# Lecture notes: a minibinder on ribosomal protein bL25

The target is the large ribosomal subunit protein bL25 from Pseudomonadota.

Target sequence: MASVKTLTVETRSKGGTGPARATRRSGLIPGILYGTGIDPLMVAIDTKTLKLELQDPYYHTKLYDLKVGSTNHRALMRAVQLNPVTDIPIHVDFLRVDPSSRITVDILLKFVNDDKSPGIKRGGVLNIVYHDLQLSCPVDSIPEQITIDLSGLEVGQSIHLEDIKLPAGVQVVHSNRDYTLATIVAPSGLKSDSSETTDEQNATPTTEESK

Starting binder, 70 residues: GSKRERLERKFDEFKEYFEEDFEDYIEEILEDLKDEISEEERKELKEYYKKKMERRMEEIMETYIENNLQ

Both the structures and the effects described here are computed, from predicted models judged at the binding interface; nothing has been measured.

## Helix 2 and the target's strand around D93

Trial 1 makes two swaps in the starting binder, E28→N on helix 1 and N67→M near the end of helix 2. E28 forms a salt bridge with the target's R21, and N67 rests against the target's T36. The pair ranks better than the start, so both swaps carry forward as the new baseline. N28 now packs against the target's I90, and M67 against its V97. A longer, nonpolar side chain probably suits V97 better than asparagine does, though the two swaps cannot be credited separately.

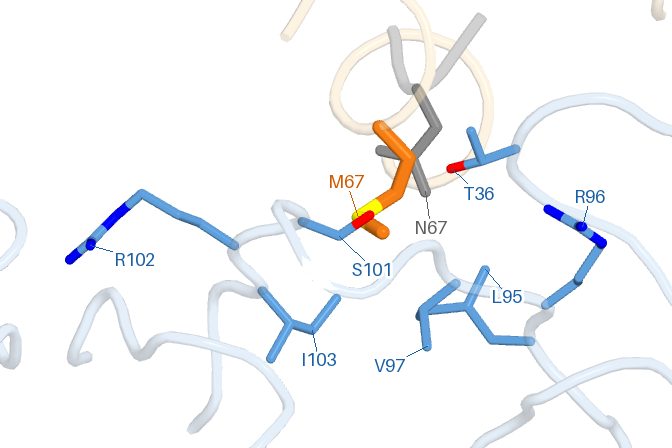
Close-up of N67→M, old side chain gray and new one orange, with target residues including T36, L95 and V97 in blue. Dashes in these pictures mark polar contacts in a single prediction; the text counts only contacts that most of the models share.

Trial 2 swaps R56→Y in helix 2 and Q70→W at the binder's tail. R56 packs on the target's Q81, hydrogen-bonds to H91 and pairs with the acidic D93; Q70 touches R102. Predicted affinity decreases sharply, and the baseline stays. Y56 keeps a hydrogen bond to D93 and gains contact with A79, while W70 finds no steady partner. The likely cost is the lost positive charge opposite D93, though W70 may add to it.

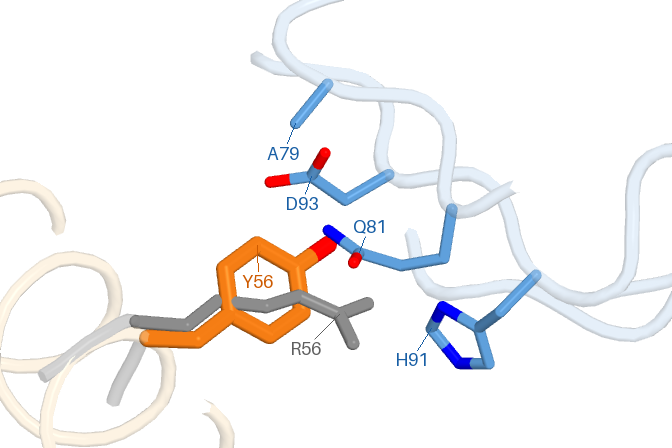
Close-up of R56→Y, with the target's A79, Q81, H91 and D93.

Trial 3 combines K10→I, R56→F and E66→R. In the baseline, K10 forms a salt bridge with the target's D39, R56 holds Q81, H91 and D93 as before, and E66 hydrogen-bonds to T104. The design ranks worse and is dropped. I10 and F56 still lean on D39 and D93, R66 has no steady contact, and the whole pose shifts. Two salt bridges to acidic target residues are gone, which plausibly outweighs the new contacts F14 makes with I32 and L41.

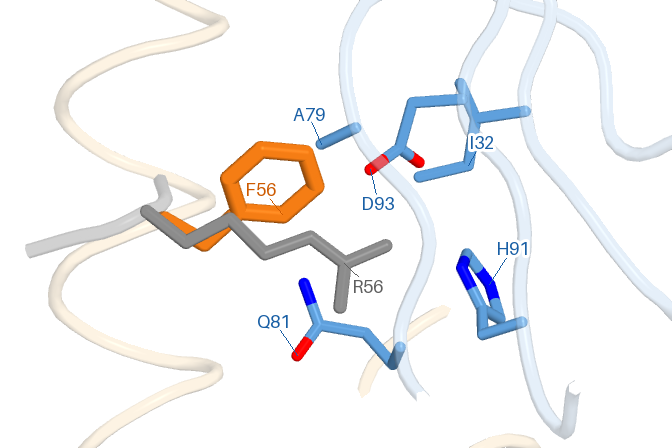
Close-up of R56→F, with the target's I32, A79, Q81, H91 and D93.

Trial 4 tests F18→Y, R56→Q and M67→E together. F18 packs on the target's I32, P40 and M42, R56 is the partner of D93, and M67 sits on V97. Predicted binding is greatly reduced, so the baseline is kept. Y18 touches I32 and H91, Q56 reaches only Q81, and E67 turns to T36. Glutamine carries no charge to pair with D93, and glutamate is a poor match for a nonpolar valine; either could contribute.

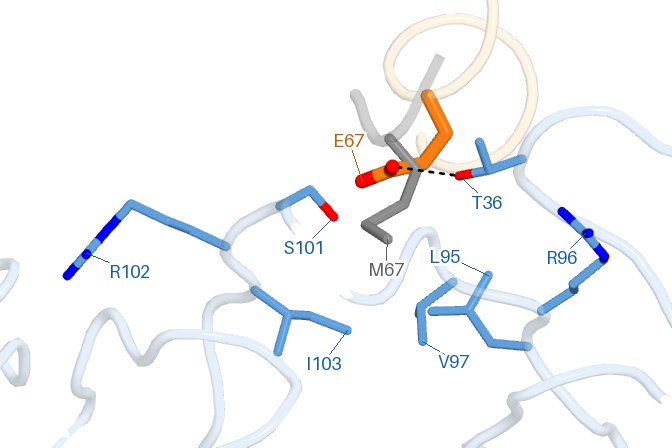
Close-up of M67→E, with the target's T36, L95, V97 and neighboring residues.

## Helix 1 along the target's strands

Trial 5 swaps three helix 1 residues: Y17→T, D32→E and L33→N. Y17 packs on the target's K14 and M42, D32 hydrogen-bonds to N83, and L33 makes only faint contact with V85. Predicted binding is essentially unchanged, and the baseline stands. T17 keeps K14 but not M42, E32 forms a salt bridge with R24, and N33 grazes N83. The pose also shifts, so gains and losses may simply offset one another.

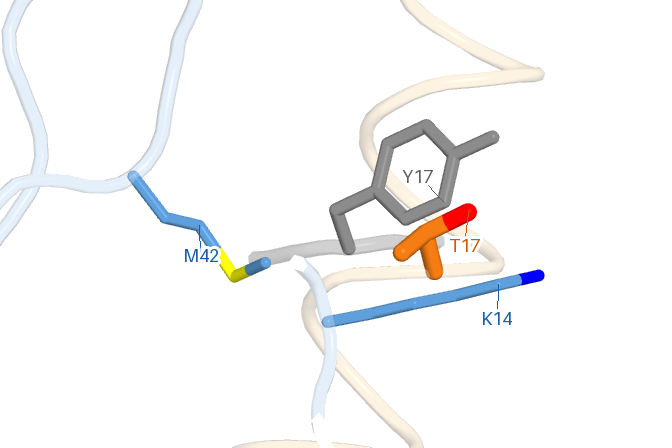
Close-up of Y17→T, with the target's K14 and M42.

Trial 6 brings F18→M, F22→I and N68→V. F18 covers the target's I32, P40 and M42, F22 has a marginal contact with H91, and N68 hydrogen-bonds to the backbone of G35. The outcome is level with the baseline, which remains in place. M18 and I22 have no steady contact, and V68 only brushes G35 and T36. The binder's F14 gains I32 and M42, which may compensate for the lost contacts.

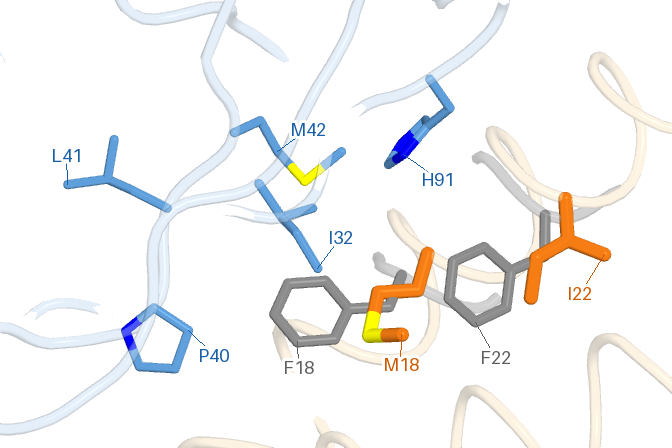
Close-up of F18→M and F22→I, with the target's I32, P40, L41, M42 and H91.

Trial 7 returns to two of these positions with Y17→D and D32→S. Again Y17 starts on the target's K14 and M42, and D32 on N83. The design ranks about the same, and nothing is carried forward. D17 scarcely meets M42, S32 contacts nothing steadily, and the pose shifts, with F14 moving onto I32 and L41. The contacts at positions 17 and 32 therefore look dispensable in the model.

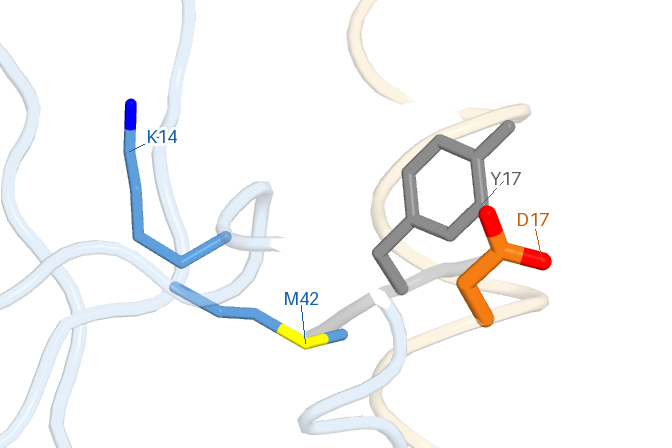
Close-up of Y17→D, with the target's K14 and M42.

Trial 8 joins Y25→N, N28→E and M67→E. Y25 packs on the target's Q81 and I90, N28 also touches I90, and M67 lies on V97. Predicted affinity decreases, and the baseline survives. N25 hydrogen-bonds to R24 and Q81, E28 forms a salt bridge with R24, and E67 contacts T36 instead of V97. The new polar contacts do not make up the difference; a charged side chain replacing M67 beside V97 is one plausible cause.

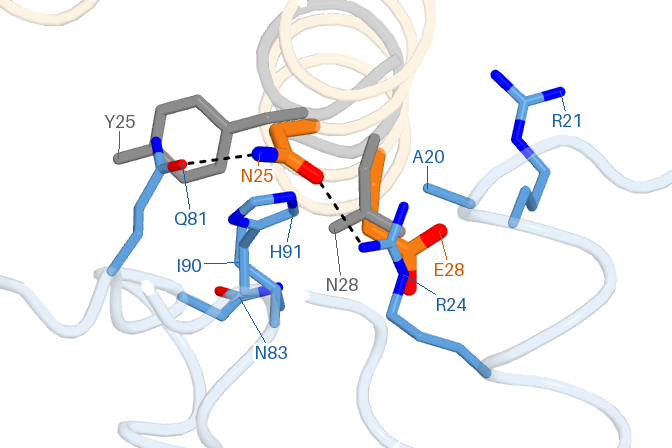
Close-up of Y25→N and N28→E, with the target's R21, R24, Q81, I90, H91 and nearby residues.

Trial 9 changes F18→Y, F22→M and M57→T. F18 packs on the target's I32, P40 and M42, F22 barely reaches H91, and M57 has no steady contact. This version ranks better, and all three swaps join the baseline. Y18 stays on I32, adds H91 and D93, and hydrogen-bonds to D93; M22 packs on Q81 and H91; T57 still touches nothing. Tyrosine keeps an aromatic ring while offering a hydroxyl to acidic D93, a likely benefit, but the trial does not isolate it.

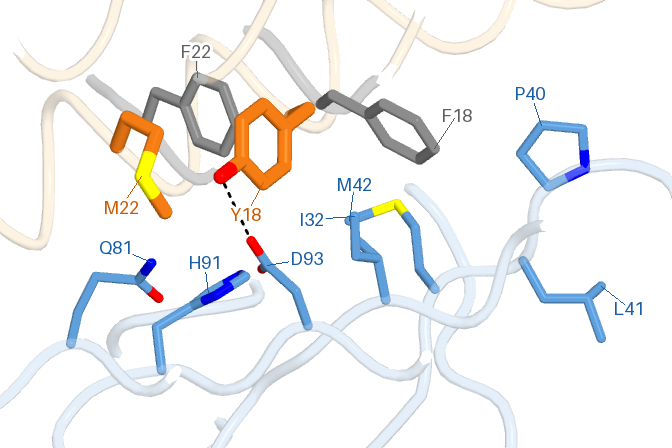
Close-up of F18→Y and F22→M, with the target's I32, P40, L41, M42, Q81, H91 and D93.

## D24 and the target's basic helix

Trial 10 swaps D24→W, R56→Y and T63→Q. D24 packs on the target's A20 and R21 and forms a salt bridge with R24. R56 pairs with D93, despite the like charge of R78 nearby, and T63 packs on Y34 and L95. The result ranks far worse, leaving the baseline alone. W24 still lies against A20, R21 and R24, Y56 hydrogen-bonds to D93, and Q63 does so to Y34 and R78. Size does not replace charge: two salt bridges disappear, probably the main loss.

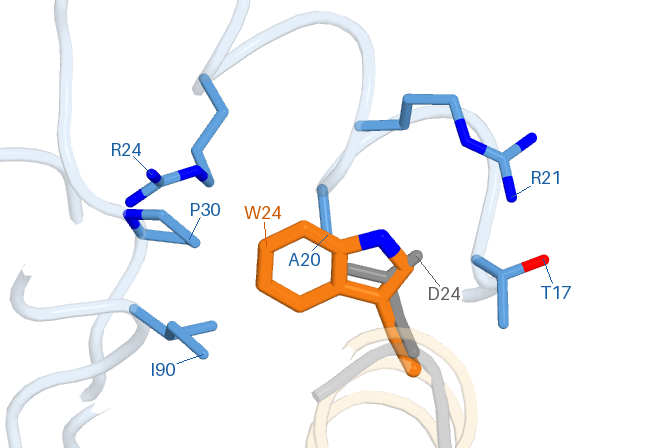
Close-up of D24→W, with the target's T17, A20, R21, R24, P30 and I90.

Trial 11 makes three gentle swaps: I29→V, D32→N and I60→L. I29 packs on the target's P84, D32 hydrogen-bonds to N83, and I60 in helix 2 packs on I32 and Y34. Predicted binding holds steady, and the baseline is retained. V29 and L60 keep their predecessors' contacts, while N32 only grazes N83. Similar nonpolar side chains seem interchangeable at 29 and 60.

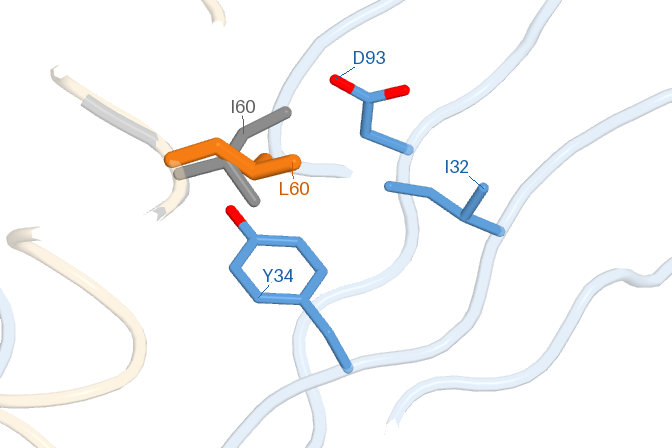
Close-up of I60→L, with the target's I32, Y34 and D93.

## F14 and the acidic side chains of helix 1

Trial 12 tries F14→A, I29→M and E36→T. F14 packs on the target's I32, P40 and L41, I29 on P84, and E36 on nothing steady. Predicted affinity falls by a large margin, so the swaps are discarded. A14 retains only P40, M29 has weak contacts with N83, P84 and I90, and T36 remains free. Alanine is probably too small to cover the nonpolar patch that F14 fills.

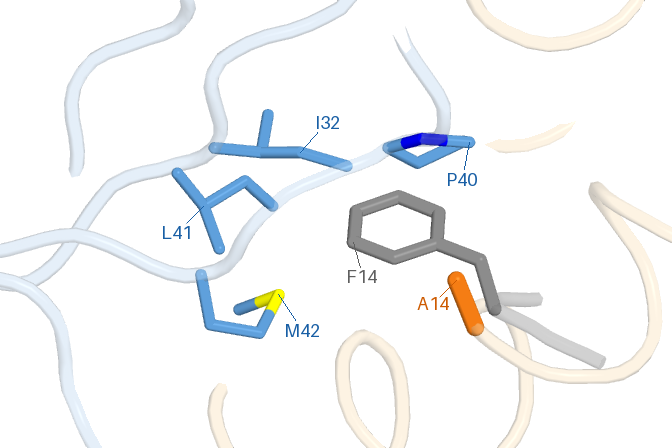
Close-up of F14→A, with the target's I32, P40, L41 and M42.

Trial 13 combines F14→Y, D21→A and D24→G. F14 has the contacts just described; D21 forms a salt bridge with the target's R12 and touches H91; D24 pairs with R24. The design ranks far below the baseline, which stays. Y14 packs on the target's K14 and P40 and hydrogen-bonds to the backbone of P40, while A21 and G24 make only faint contacts and the pose shifts. Losing two negative charges near arginines is a likely reason, but the effect of Y14 remains hidden.

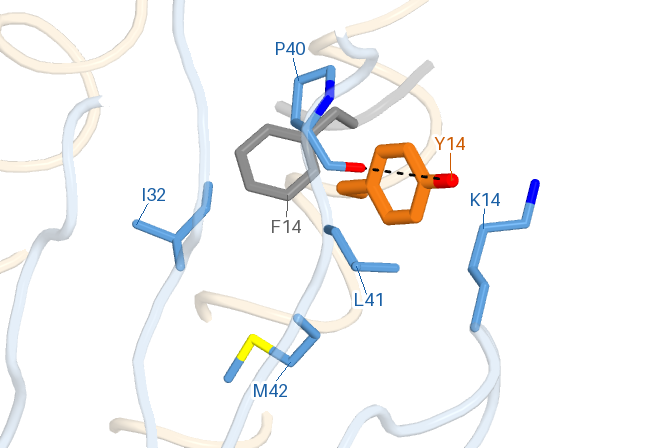
Close-up of F14→Y, with the target's K14, I32, P40, L41 and M42.

Trial 14 pairs D24→K with E20→D and Y64→F. D24 is again the partner of the target's R24, E20 has no steady contact, and Y64 packs on P40. Predicted binding is strongly reduced, and the baseline is unchanged. K24 barely meets T17, D20 stays free, and F64 keeps P40. A positive lysine near the target's arginines should repel them, the likeliest explanation.

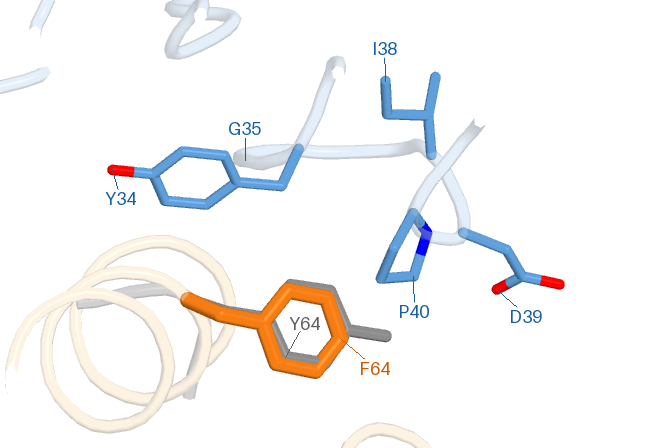
Close-up of Y64→F, with the target's Y34, G35, I38, D39 and P40.

Trial 15 changes M22→Y, Y25→N and M67→L. M22 packs on the target's Q81 and H91; Y25 packs on Q81, L82 and I90 and hydrogen-bonds to the backbone of L82; M67 packs on L95 and V97. The combination ranks worse and is set aside. Y22 hardly touches Q81, N25 hydrogen-bonds to R24 and Q81, and L67 packs on L95 and I103. Weaker contact at 22 may matter, but the contacts do not settle which swap is to blame.

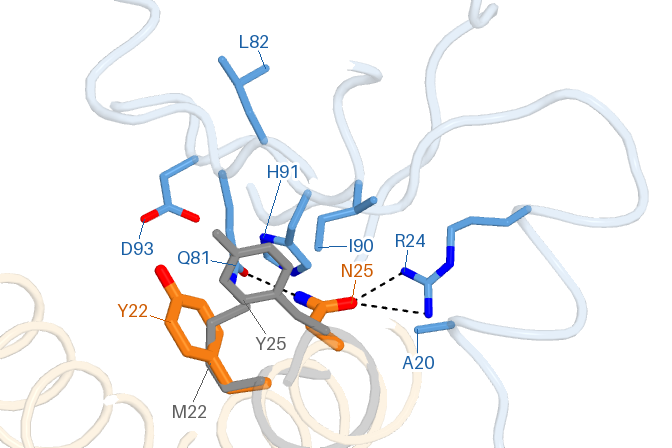
Close-up of M22→Y and Y25→N, with the target's R24, Q81, L82, I90, H91 and nearby residues.

Trial 16 swaps D21→H and Y64→K. D21 forms a salt bridge with the target's R12 and a hydrogen bond to H91, and Y64 packs on P40. Predicted affinity drops heavily, and the baseline stays. The model does not place the new side chains reliably, so their contacts cannot explain the drop. Loss of the negative charge facing R12 is a reasonable suspect.

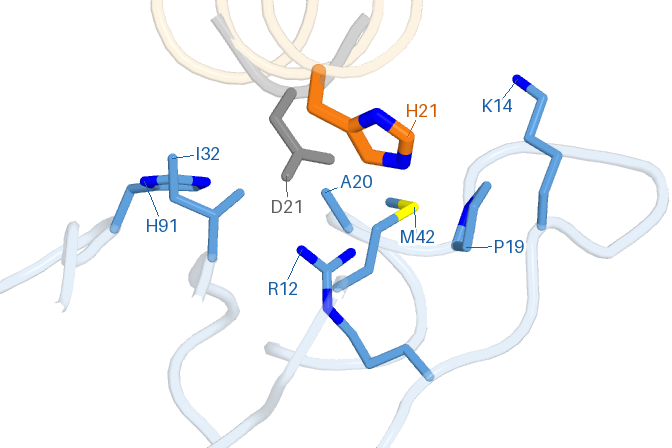
Close-up of D21→H, laid onto the earlier design's pose, with the target's R12, K14, A20, M42, H91 and nearby residues.

## The best design

The overall best is the baseline from trial 9, carrying E28→N, N67→M, F18→Y, F22→M and M57→T. It ranks far better than the start, and its interface is predicted with confidence.

Best design: GSKRERLERKFDEFKEYYEEDMEDYIENILEDLKDEISEEERKELKEYYKKKMERRTEEIMETYIEMNLQ

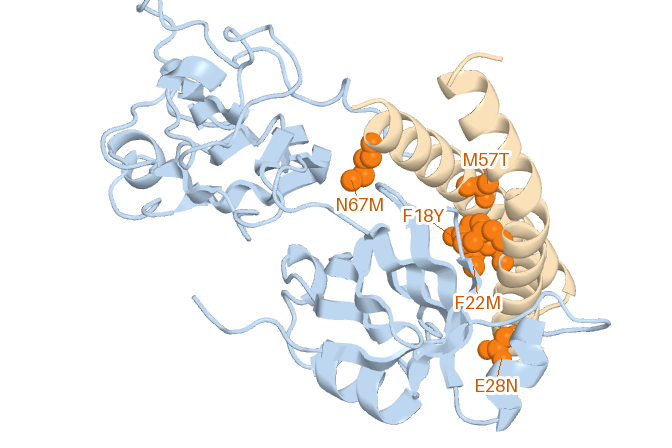
The whole final complex, target pale blue and binder pale orange, with side chains that differ from the start as orange spheres.

## What this target wants from a binder

The predictions favor charge complementarity first. Keep acids at 21 and 24, facing the target's R12 and R24: every trial that removes either one ranks far worse, though always alongside other swaps. Keep arginine at 56 for D93; tyrosine, phenylalanine and glutamine all appear in losing combinations. K10, paired with D39, is worth keeping, on thinner evidence.

Next comes nonpolar cover. A large aromatic at 14 suits I32, P40 and L41; alanine looks too small, and tyrosine is untested on its own. At 67, methionine suits L95 and V97, glutamate is best avoided, and leucine is unresolved. At 60, isoleucine or leucine serves against I32 and Y34.

In the middle of helix 1, tyrosine at 18 and methionine at 22 are favored as a pair, with Y18 reaching D93. Tyrosine at 25 is the safer choice, since asparagine appears only in designs that rank worse, and asparagine at 28 is preferred to glutamate. Positions 17 and 32 tolerate varied side chains, making them reasonable places to change for other purposes. Position 64 remains open, because both of its swaps coincide with the loss of an important acid.